Designing a minibinder against an Arm DNA-binding domain

How can a small protein grip a surface where oily side chains lie among charged ones? This site, on an Arm DNA-binding domain-containing protein from Flavobacteriaceae, combines a helical face of mixed chemistry with polar strands beside it. A binder must cover the nonpolar parts while leaving charged and polar groups with partners or access to water.

Target sequence: MTSNAKIVLRKKPNKNGLYPLAIRISKNRHSNYHYIGHYIELEYWDEKNIRVRKSHPNAANLNNLLVKKLSEANKMLMDLQAEKTRFIIKSY

Starting binder, a helical protein of 66 residues: HMTREEQIEELKRLLAELEEAVEAGSEEEIERAMELFSQIVSAILQSNLPYSTKVEFRNRLRAIYQ

Backbone model:
């Protein structure tokens, strides 16, 4: 499988100067973003540890949501790989 | 630039084409089915659709070749 999922903060802010949290899905050097509907100030992004800093008022809830969404993306990647394998076997 | 509705309609179209190719079953149609399968997988993964909707399309995909 050549696909992966990562938590990212997109570096393209909205009209209020806030940055969107997303899950990046990469396949064969092509990337798409699943936005989780939350934006934060750049100062609250911990790029080294890939999480929302504890100083953010909603850090715990946001980090829990990010982990949940990453889990869902990883499960979908695994599920679709399994379907691909089953399809190839059935076709021969 | 594609709306969620447009993404859903594209997935439905691809699934219908896959079903036709699988039913036809010739060597040429099986090659087309493999390409359609890859397109459907990519469309699901790259969409902004809710997780539950992605699961529904994964299930539709499974049903075609059972």

All structures and binding changes here are computational predictions, not laboratory observations. Mutations are always in the binder, and each design is compared with the baseline, the best design up to that point.

1. What does E10L, in the first helix, do? It is predicted to be tolerated, and the baseline stays. Neither glutamate nor leucine keeps a steady contact with the target, so the added hydrophobic surface has nothing there to cover. Elsewhere, binder Met34 loses touch with target Tyr92 at no evident cost.

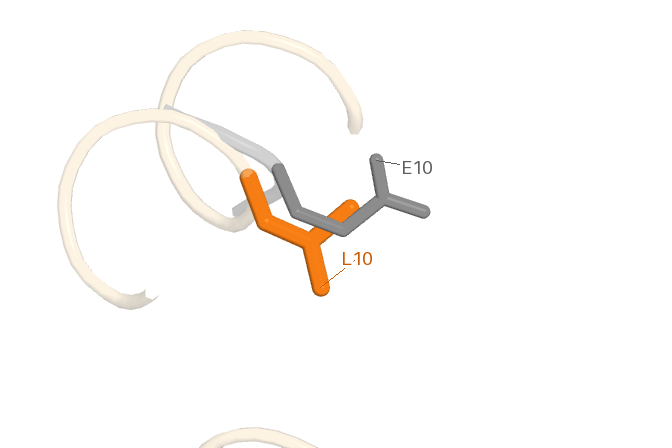
E10L is shown with the old side chain gray and the new one orange; target residues, blue in these close-ups, are too distant to be drawn here. Each close-up shows one of several predicted models, with close polar atoms joined by dashes; the description keeps to bonds found in a majority of the models.

2. How does Q66W, at the C-terminus, fare? Predicted binding is much weaker, and the mutation is dropped. The glutamine only grazes target Lys90, yet with tryptophan the binder can no longer be placed reliably. The bulky ring may be hard to accommodate, but so small an original contact does not explain the loss.

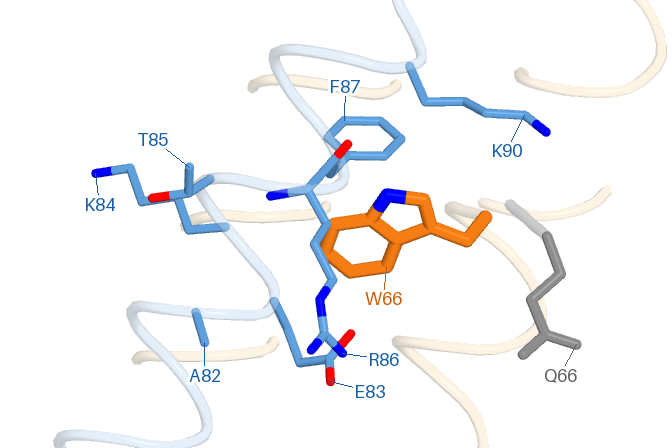
Q66W is laid onto the earlier design's pose, near target Glu83, Arg86, Phe87 and Lys90.

3. What follows from Y65V, at the end of the third helix? Predicted affinity is higher, and this design becomes the baseline. The tyrosine hydrogen-bonds to target Glu83, rests against Arg86 and Phe87, and has a backbone hydrogen bond to Lys90. Valine keeps only the Phe87 contact. However, binder Ala33 now reaches that ring too, binder Arg58 trades contact with target Glu83 for Met76, and binder Arg62 is no longer close to the like charge of target Arg86. A compact side chain may let the helices settle more comfortably, outweighing the lost hydrogen bonds.

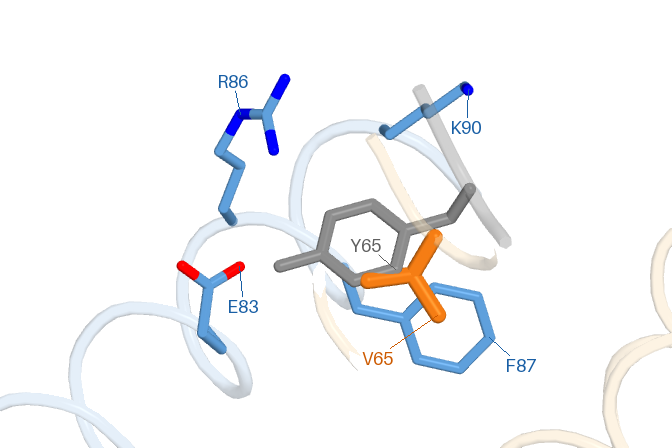
Y65V is shown with target Glu83, Arg86, Phe87 and Lys90.

4. What happens with I30V and R58Y together? The pair is predicted to be severely damaging and is discarded. In the baseline, binder Ile30 just brushes target Ser91, while binder Arg58 lies across target Met76 and Leu80 and forms a salt bridge with Asp79, close to the positive Lys75. The variant has no dependable bound structure. Replacing the well-connected arginine with a rigid ring is the likelier cause, though neither mutation is tested alone.

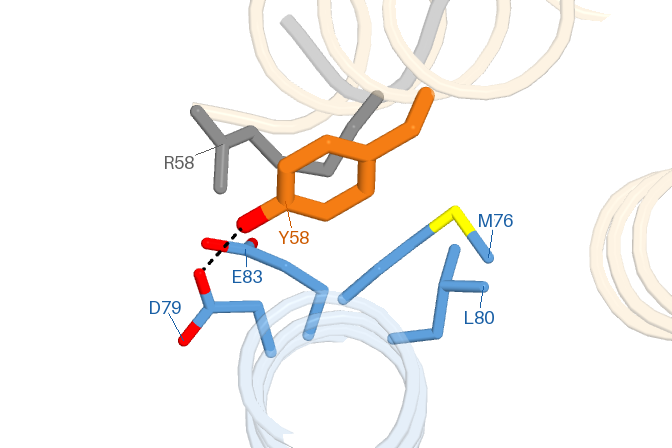
R58Y is shown with target Met76, Asp79, Leu80 and Glu83.

5. How do Y51L, V55L and L61M, all in the third helix, compare with the baseline? They are far inferior by the score and are not kept. Binder Tyr51 normally covers target Glu72 and Met76, Val55 also meets Met76, and Leu61 skims Leu80. All the replacements are hydrophobic, yet the binding arrangement becomes uncertain. Shape may matter as much as oiliness here, although no single mutation can be blamed.

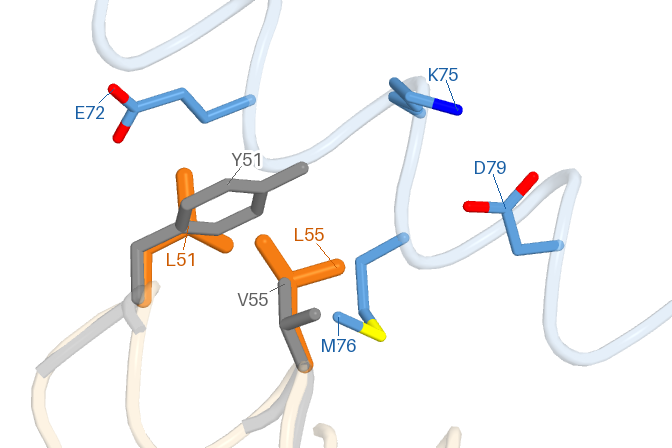
Y51L and V55L are laid onto the earlier design's pose, with target Glu72, Lys75, Met76 and Asp79.

6. What is the effect of S42Y, in the second helix, combined with Q66Y? Predicted affinity is lower, so the baseline stands. Binder Ser42 touches and hydrogen-bonds to target Lys27, whereas Tyr42 finds no lasting partner. Binder Tyr66 keeps the glutamine's backbone hydrogen bond to target Lys90 and adds contact with Arg86. This design alone cannot show which tyrosine is responsible.

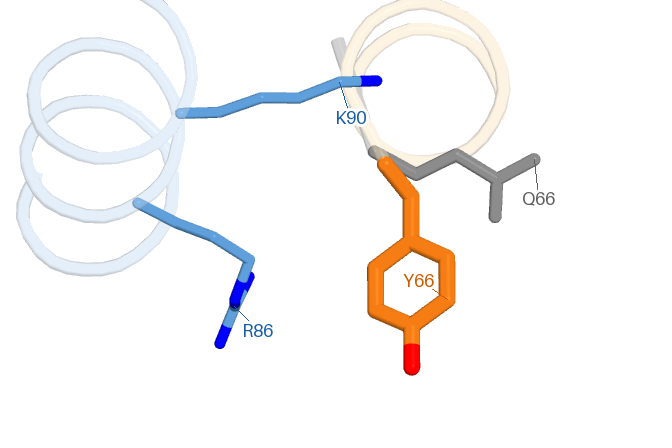
Q66Y is shown with target Arg86 and Lys90.

7. What does S42Y do by itself? Predicted binding is essentially unchanged, and the serine stays. The tyrosine gives up the hydrogen bond and only brushes target Lys27 and His30, while binder Leu45 gains contact with Lys27. That hydrogen bond therefore looks dispensable, which points to Q66Y, alone or in combination, as the trouble in design 6.

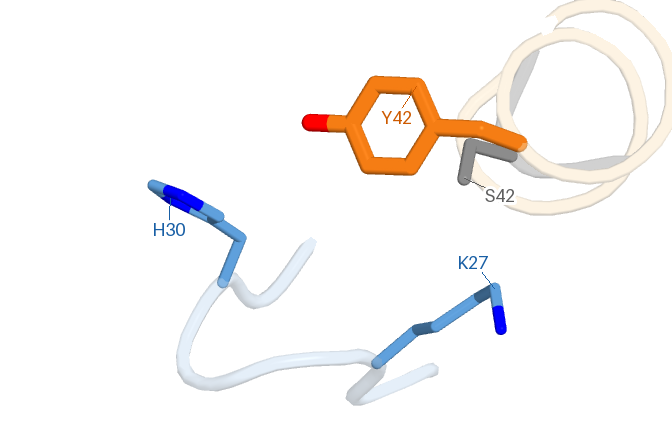
S42Y is shown with target Lys27 and His30.

8. What comes of R58I on its own? It is predicted to be highly damaging and is not adopted. Isoleucine cannot reproduce the arginine's salt bridge to target Asp79, and although it could in principle cover Met76 and Leu80, no convincing complex emerges. With its present neighbours, the binder may rely on the arginine to hold its position.

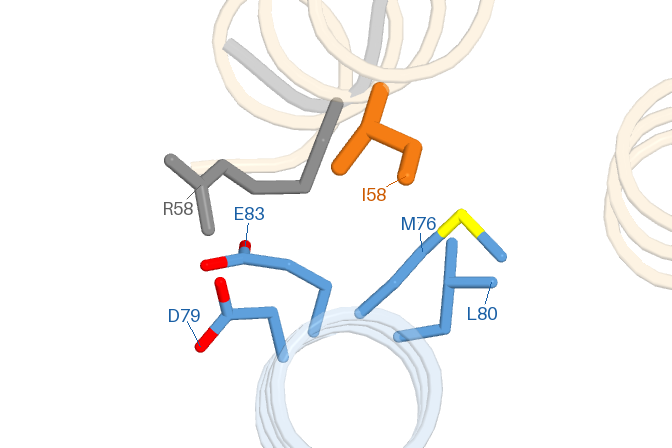
R58I is shown with target Met76, Asp79, Leu80 and Glu83.

9. How does the binder respond to Y51R with R58Y? Predicted binding is far weaker, and both are set aside. Arginine at 51 might pair with target Glu72, but it replaces a ring that covers Met76, and tyrosine at 58 removes the salt bridge to Asp79. With both Met76 contacts altered, the model finds no trustworthy placement, so their separate effects are unknown.

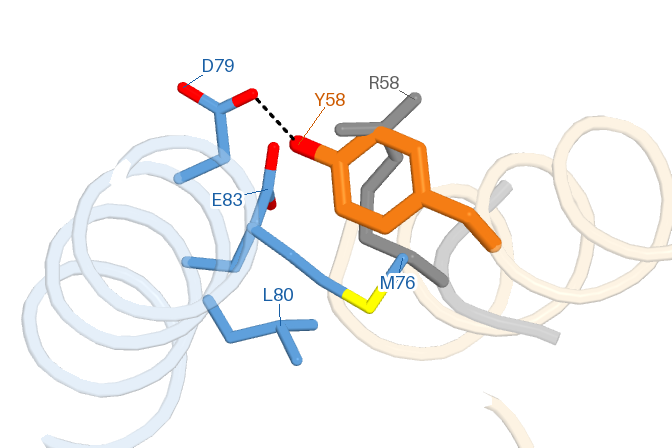
R58Y is shown beside target Met76, Asp79, Leu80 and Glu83.

10. What results from M34E, R58I and L61I? Predicted affinity is much lower, leaving the baseline in place. M34E puts a charge where methionine meets target Phe87, and L61I reshapes a marginal contact with Leu80. The complex is again poorly defined. Since R58I alone does the same to this baseline, little can be concluded about the other two.

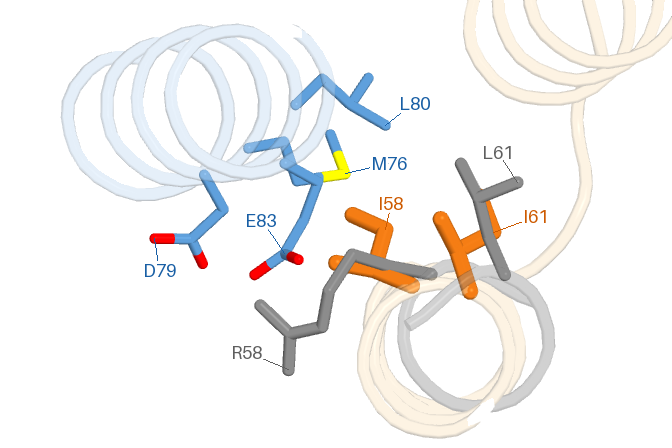
R58I and L61I are shown with target Met76, Asp79, Leu80 and Glu83.

11. What do E20A, Q46F and S47Y do together? They are predicted to be advantageous, and all three enter the baseline. Binder Gln46, at the end of the second helix, touches only target Asn32. Phenylalanine keeps that contact and its backbone hydrogen bond while spreading over Ile25, Lys27 and His30. Binder Tyr47, in the following loop, just reaches target His34, and position 20 stays clear of the interface. A flat ring covering nonpolar parts of the strands is the most plausible source of the gain, but it is not isolated.

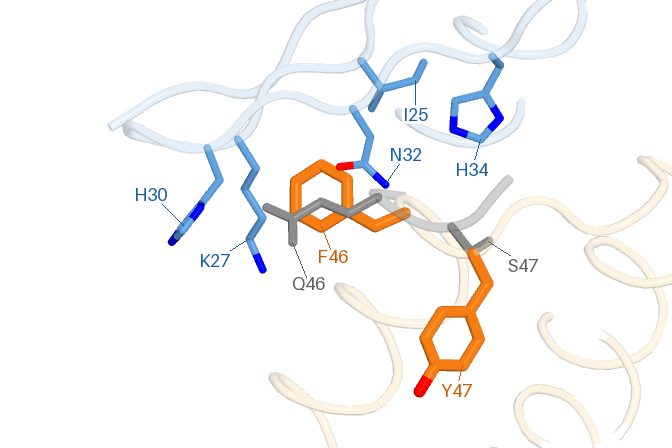
Q46F and S47Y are shown with target Ile25, Lys27, His30, Asn32 and His34.

12. What difference does V65T make? It is predicted to be tolerated without benefit, so valine remains. In this background both residues touch target Phe87 and make a backbone hydrogen bond to Lys90. Threonine has nearly the shape of valine, which suggests that size matters more here than strict hydrophobicity.

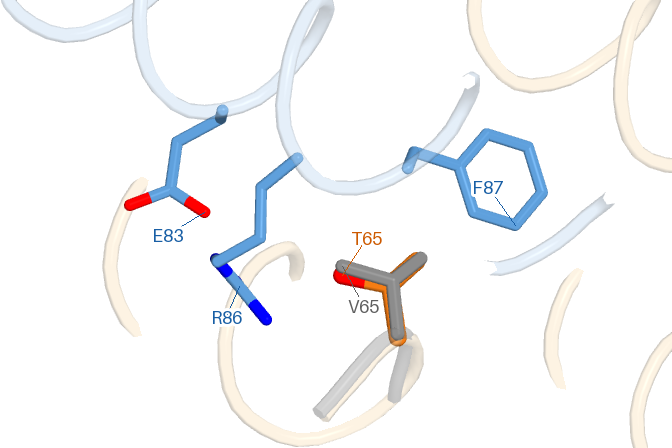
V65T is shown with target Glu83, Arg86 and Phe87.

13. How does F37Y, in the second helix, turn out? Predicted binding is much weaker, and phenylalanine is retained. Both rings lie against target Glu83, Lys84 and Phe87, and tyrosine adds hydrogen bonds to the backbone of Leu80, Glu83 and Lys84. Those backbone groups belong to a helix and probably have partners already. The hydroxyl may thus pay for crowding and for leaving water while gaining little.

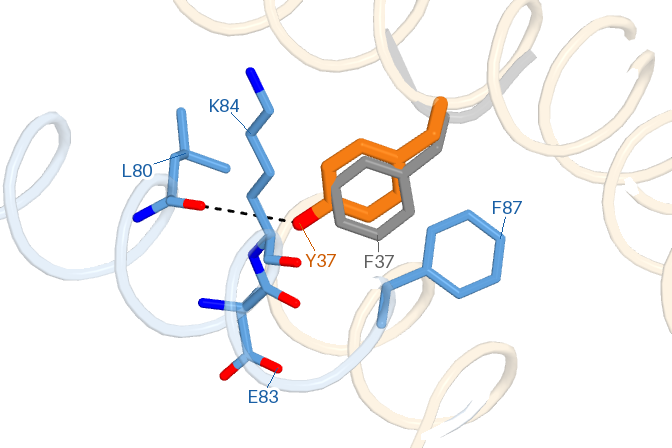
F37Y is shown with target Leu80, Glu83, Lys84 and Phe87.

14. What happens when V41S accompanies R58I? Predicted affinity is much higher, and the pair joins the baseline. Binder Ser41 touches target Leu80, as valine did. Binder Ile58 covers target Met76 and Leu80, giving up both the salt bridge to Asp79 and the proximity to Lys75. New contacts appear farther away: binder Met34 meets target Tyr92, Leu45 meets Ile25, and Ser38 forms a backbone hydrogen bond with Lys27.

Why the contrast with design 8? The smaller serine may make room for a closer fit around target Leu80, in which isoleucine suits the oily surface. But the baseline has also acquired the mutations of design 11, and V41S is never tested alone, so the credit cannot be divided.

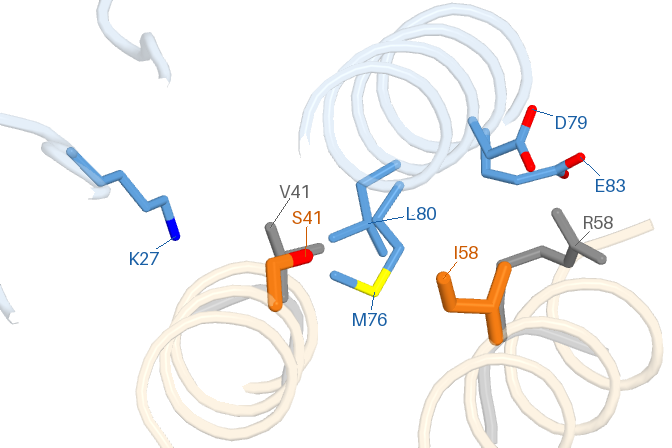
R58I and V41S are shown with target Lys27, Met76, Asp79, Leu80 and Glu83.

15. How do A33N, F46Y and V65F fare? The design is far inferior by the score and is abandoned. Binder Asn33 and Phe65 still touch target Phe87, but binder Val22 and Phe37 lose it, as though the larger residues displace them. Binder Tyr46 gains a hydrogen bond to the backbone of target Lys27 while losing Ile25 and His30. New contacts elsewhere, including a salt bridge from binder Arg62 to target Asp79, apparently do not compensate. Any of the three mutations could contribute.

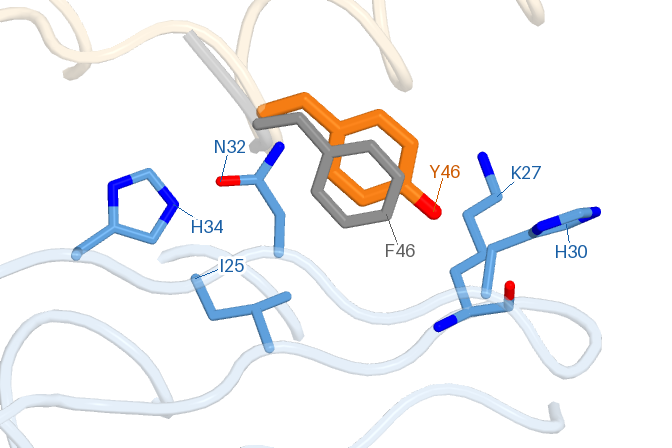
F46Y is shown with target Ile25, Lys27, His30, Asn32 and His34.

16. What does the charge reversal K54E, in the third helix, do? It is predicted to be damaging, so lysine stays. Either side chain touches target Met76. Elsewhere, binder Asn48 gains a hydrogen bond to target His34, and binder Ser38 loses its bond to target Lys27. These contacts do not clearly explain the result, but a negative charge may be unwelcome near the acidic Glu72 and Asp79 that flank Met76.

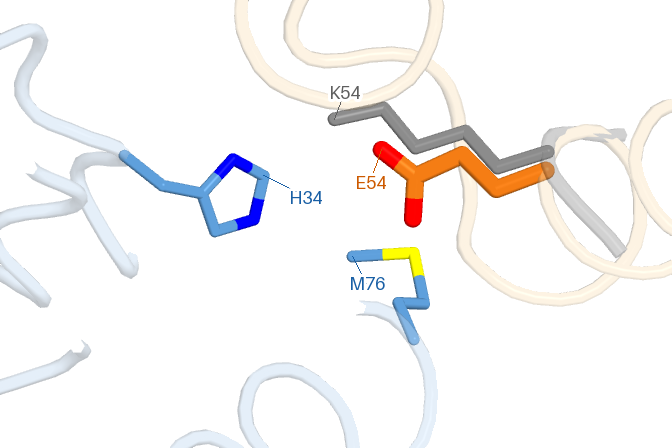
K54E is shown with target His34 and Met76.

17. What is the effect of Y47F, in the loop after the second helix? Predicted affinity is about the same, and the baseline keeps its tyrosine. Either ring makes only glancing contact with target His34, so the hydroxyl appears to contribute little.

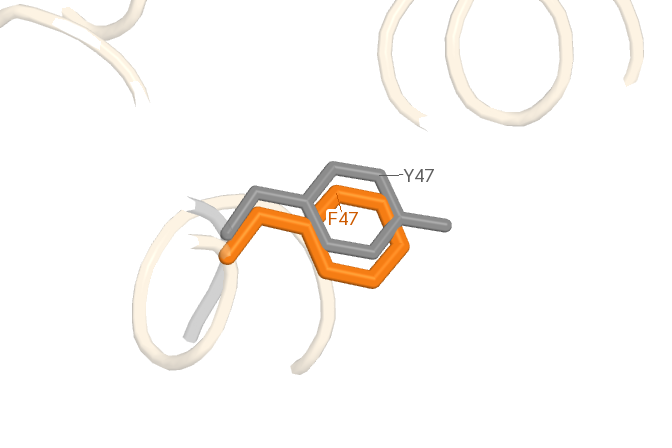
Y47F is shown, with no target residue near enough to be drawn.

18. What follows from S41A with Y51F? Predicted binding is far weaker, and neither is carried forward. Each mutation removes a hydroxyl. Binder Ala41 scarcely reaches target Leu80, while binder Phe51 leaves target Met76 and lies against Ile25, His34, Lys69, Glu72 and Ala73. The backbone hydrogen bonds from binder Ser38 to target Lys27 and from binder Leu45 to target His34 disappear, as does the contact of binder Met34 with target Tyr92. The relocated ring may shift the whole binder, but either mutation could be responsible.

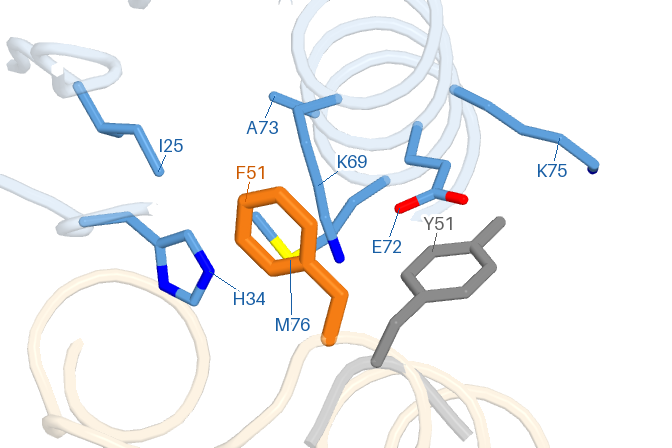
Y51F is shown with target Ile25, His34, Lys69, Glu72, Ala73, Lys75 and Met76.

The best design overall is design 14, which carries E20A, V41S, Q46F, S47Y, R58I and Y65V. Its interface is modelled with confidence, and its predicted binding is far stronger than that of the starting binder.

Final binder sequence: HMTREEQIEELKRLLAELEAAVEAGSEEEIERAMELFSQISSAILFYNLPYSTKVEFINRLRAIVQ

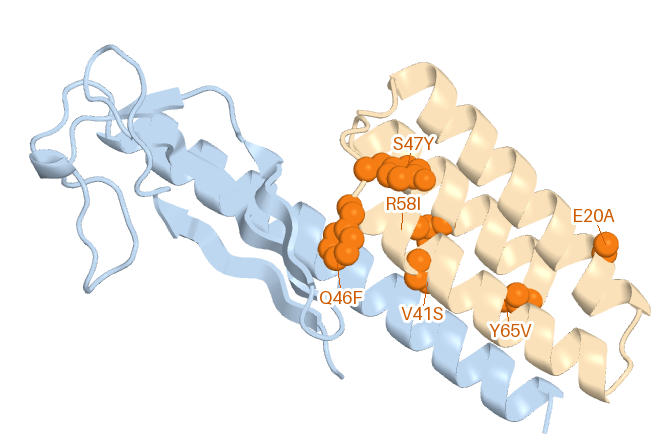
The final complex is shown with the target pale blue, the binder pale orange and the side chains that differ from the start as orange spheres.

What, then, does this target want? The predictions favor well-fitted, largely nonpolar cover over three regions. Around target Phe87, they favor binder Phe37, supported by Val22, Ala33 and Met34, with a compact valine or threonine at 65. Along target Met76 and Leu80, they favor binder Tyr51, Lys54, Ile44 and Leu45, with Ile58 in the company of the small, polar Ser41. On the strands, they favor binder Phe46 across target Ile25, Lys27, His30 and Asn32. Backbone hydrogen bonds and a salt bridge from binder Arg62 to target Glu83 complete the modelled interface, while binder positions 10, 42 and 47 accept the substitutions tried.

The predictions argue against a hydroxyl on the ring at 37, a negative charge at 54 and a bulky aromatic at 66. Every design that replaces Tyr51 or puts tyrosine at 58 also fares poorly, though always with other mutations present. Extra hydrogen bonds do not guarantee stronger predicted binding, and position 58 should be chosen together with the rest of the interface, since the same isoleucine is predicted to be damaging in one setting and belongs to the best design in another.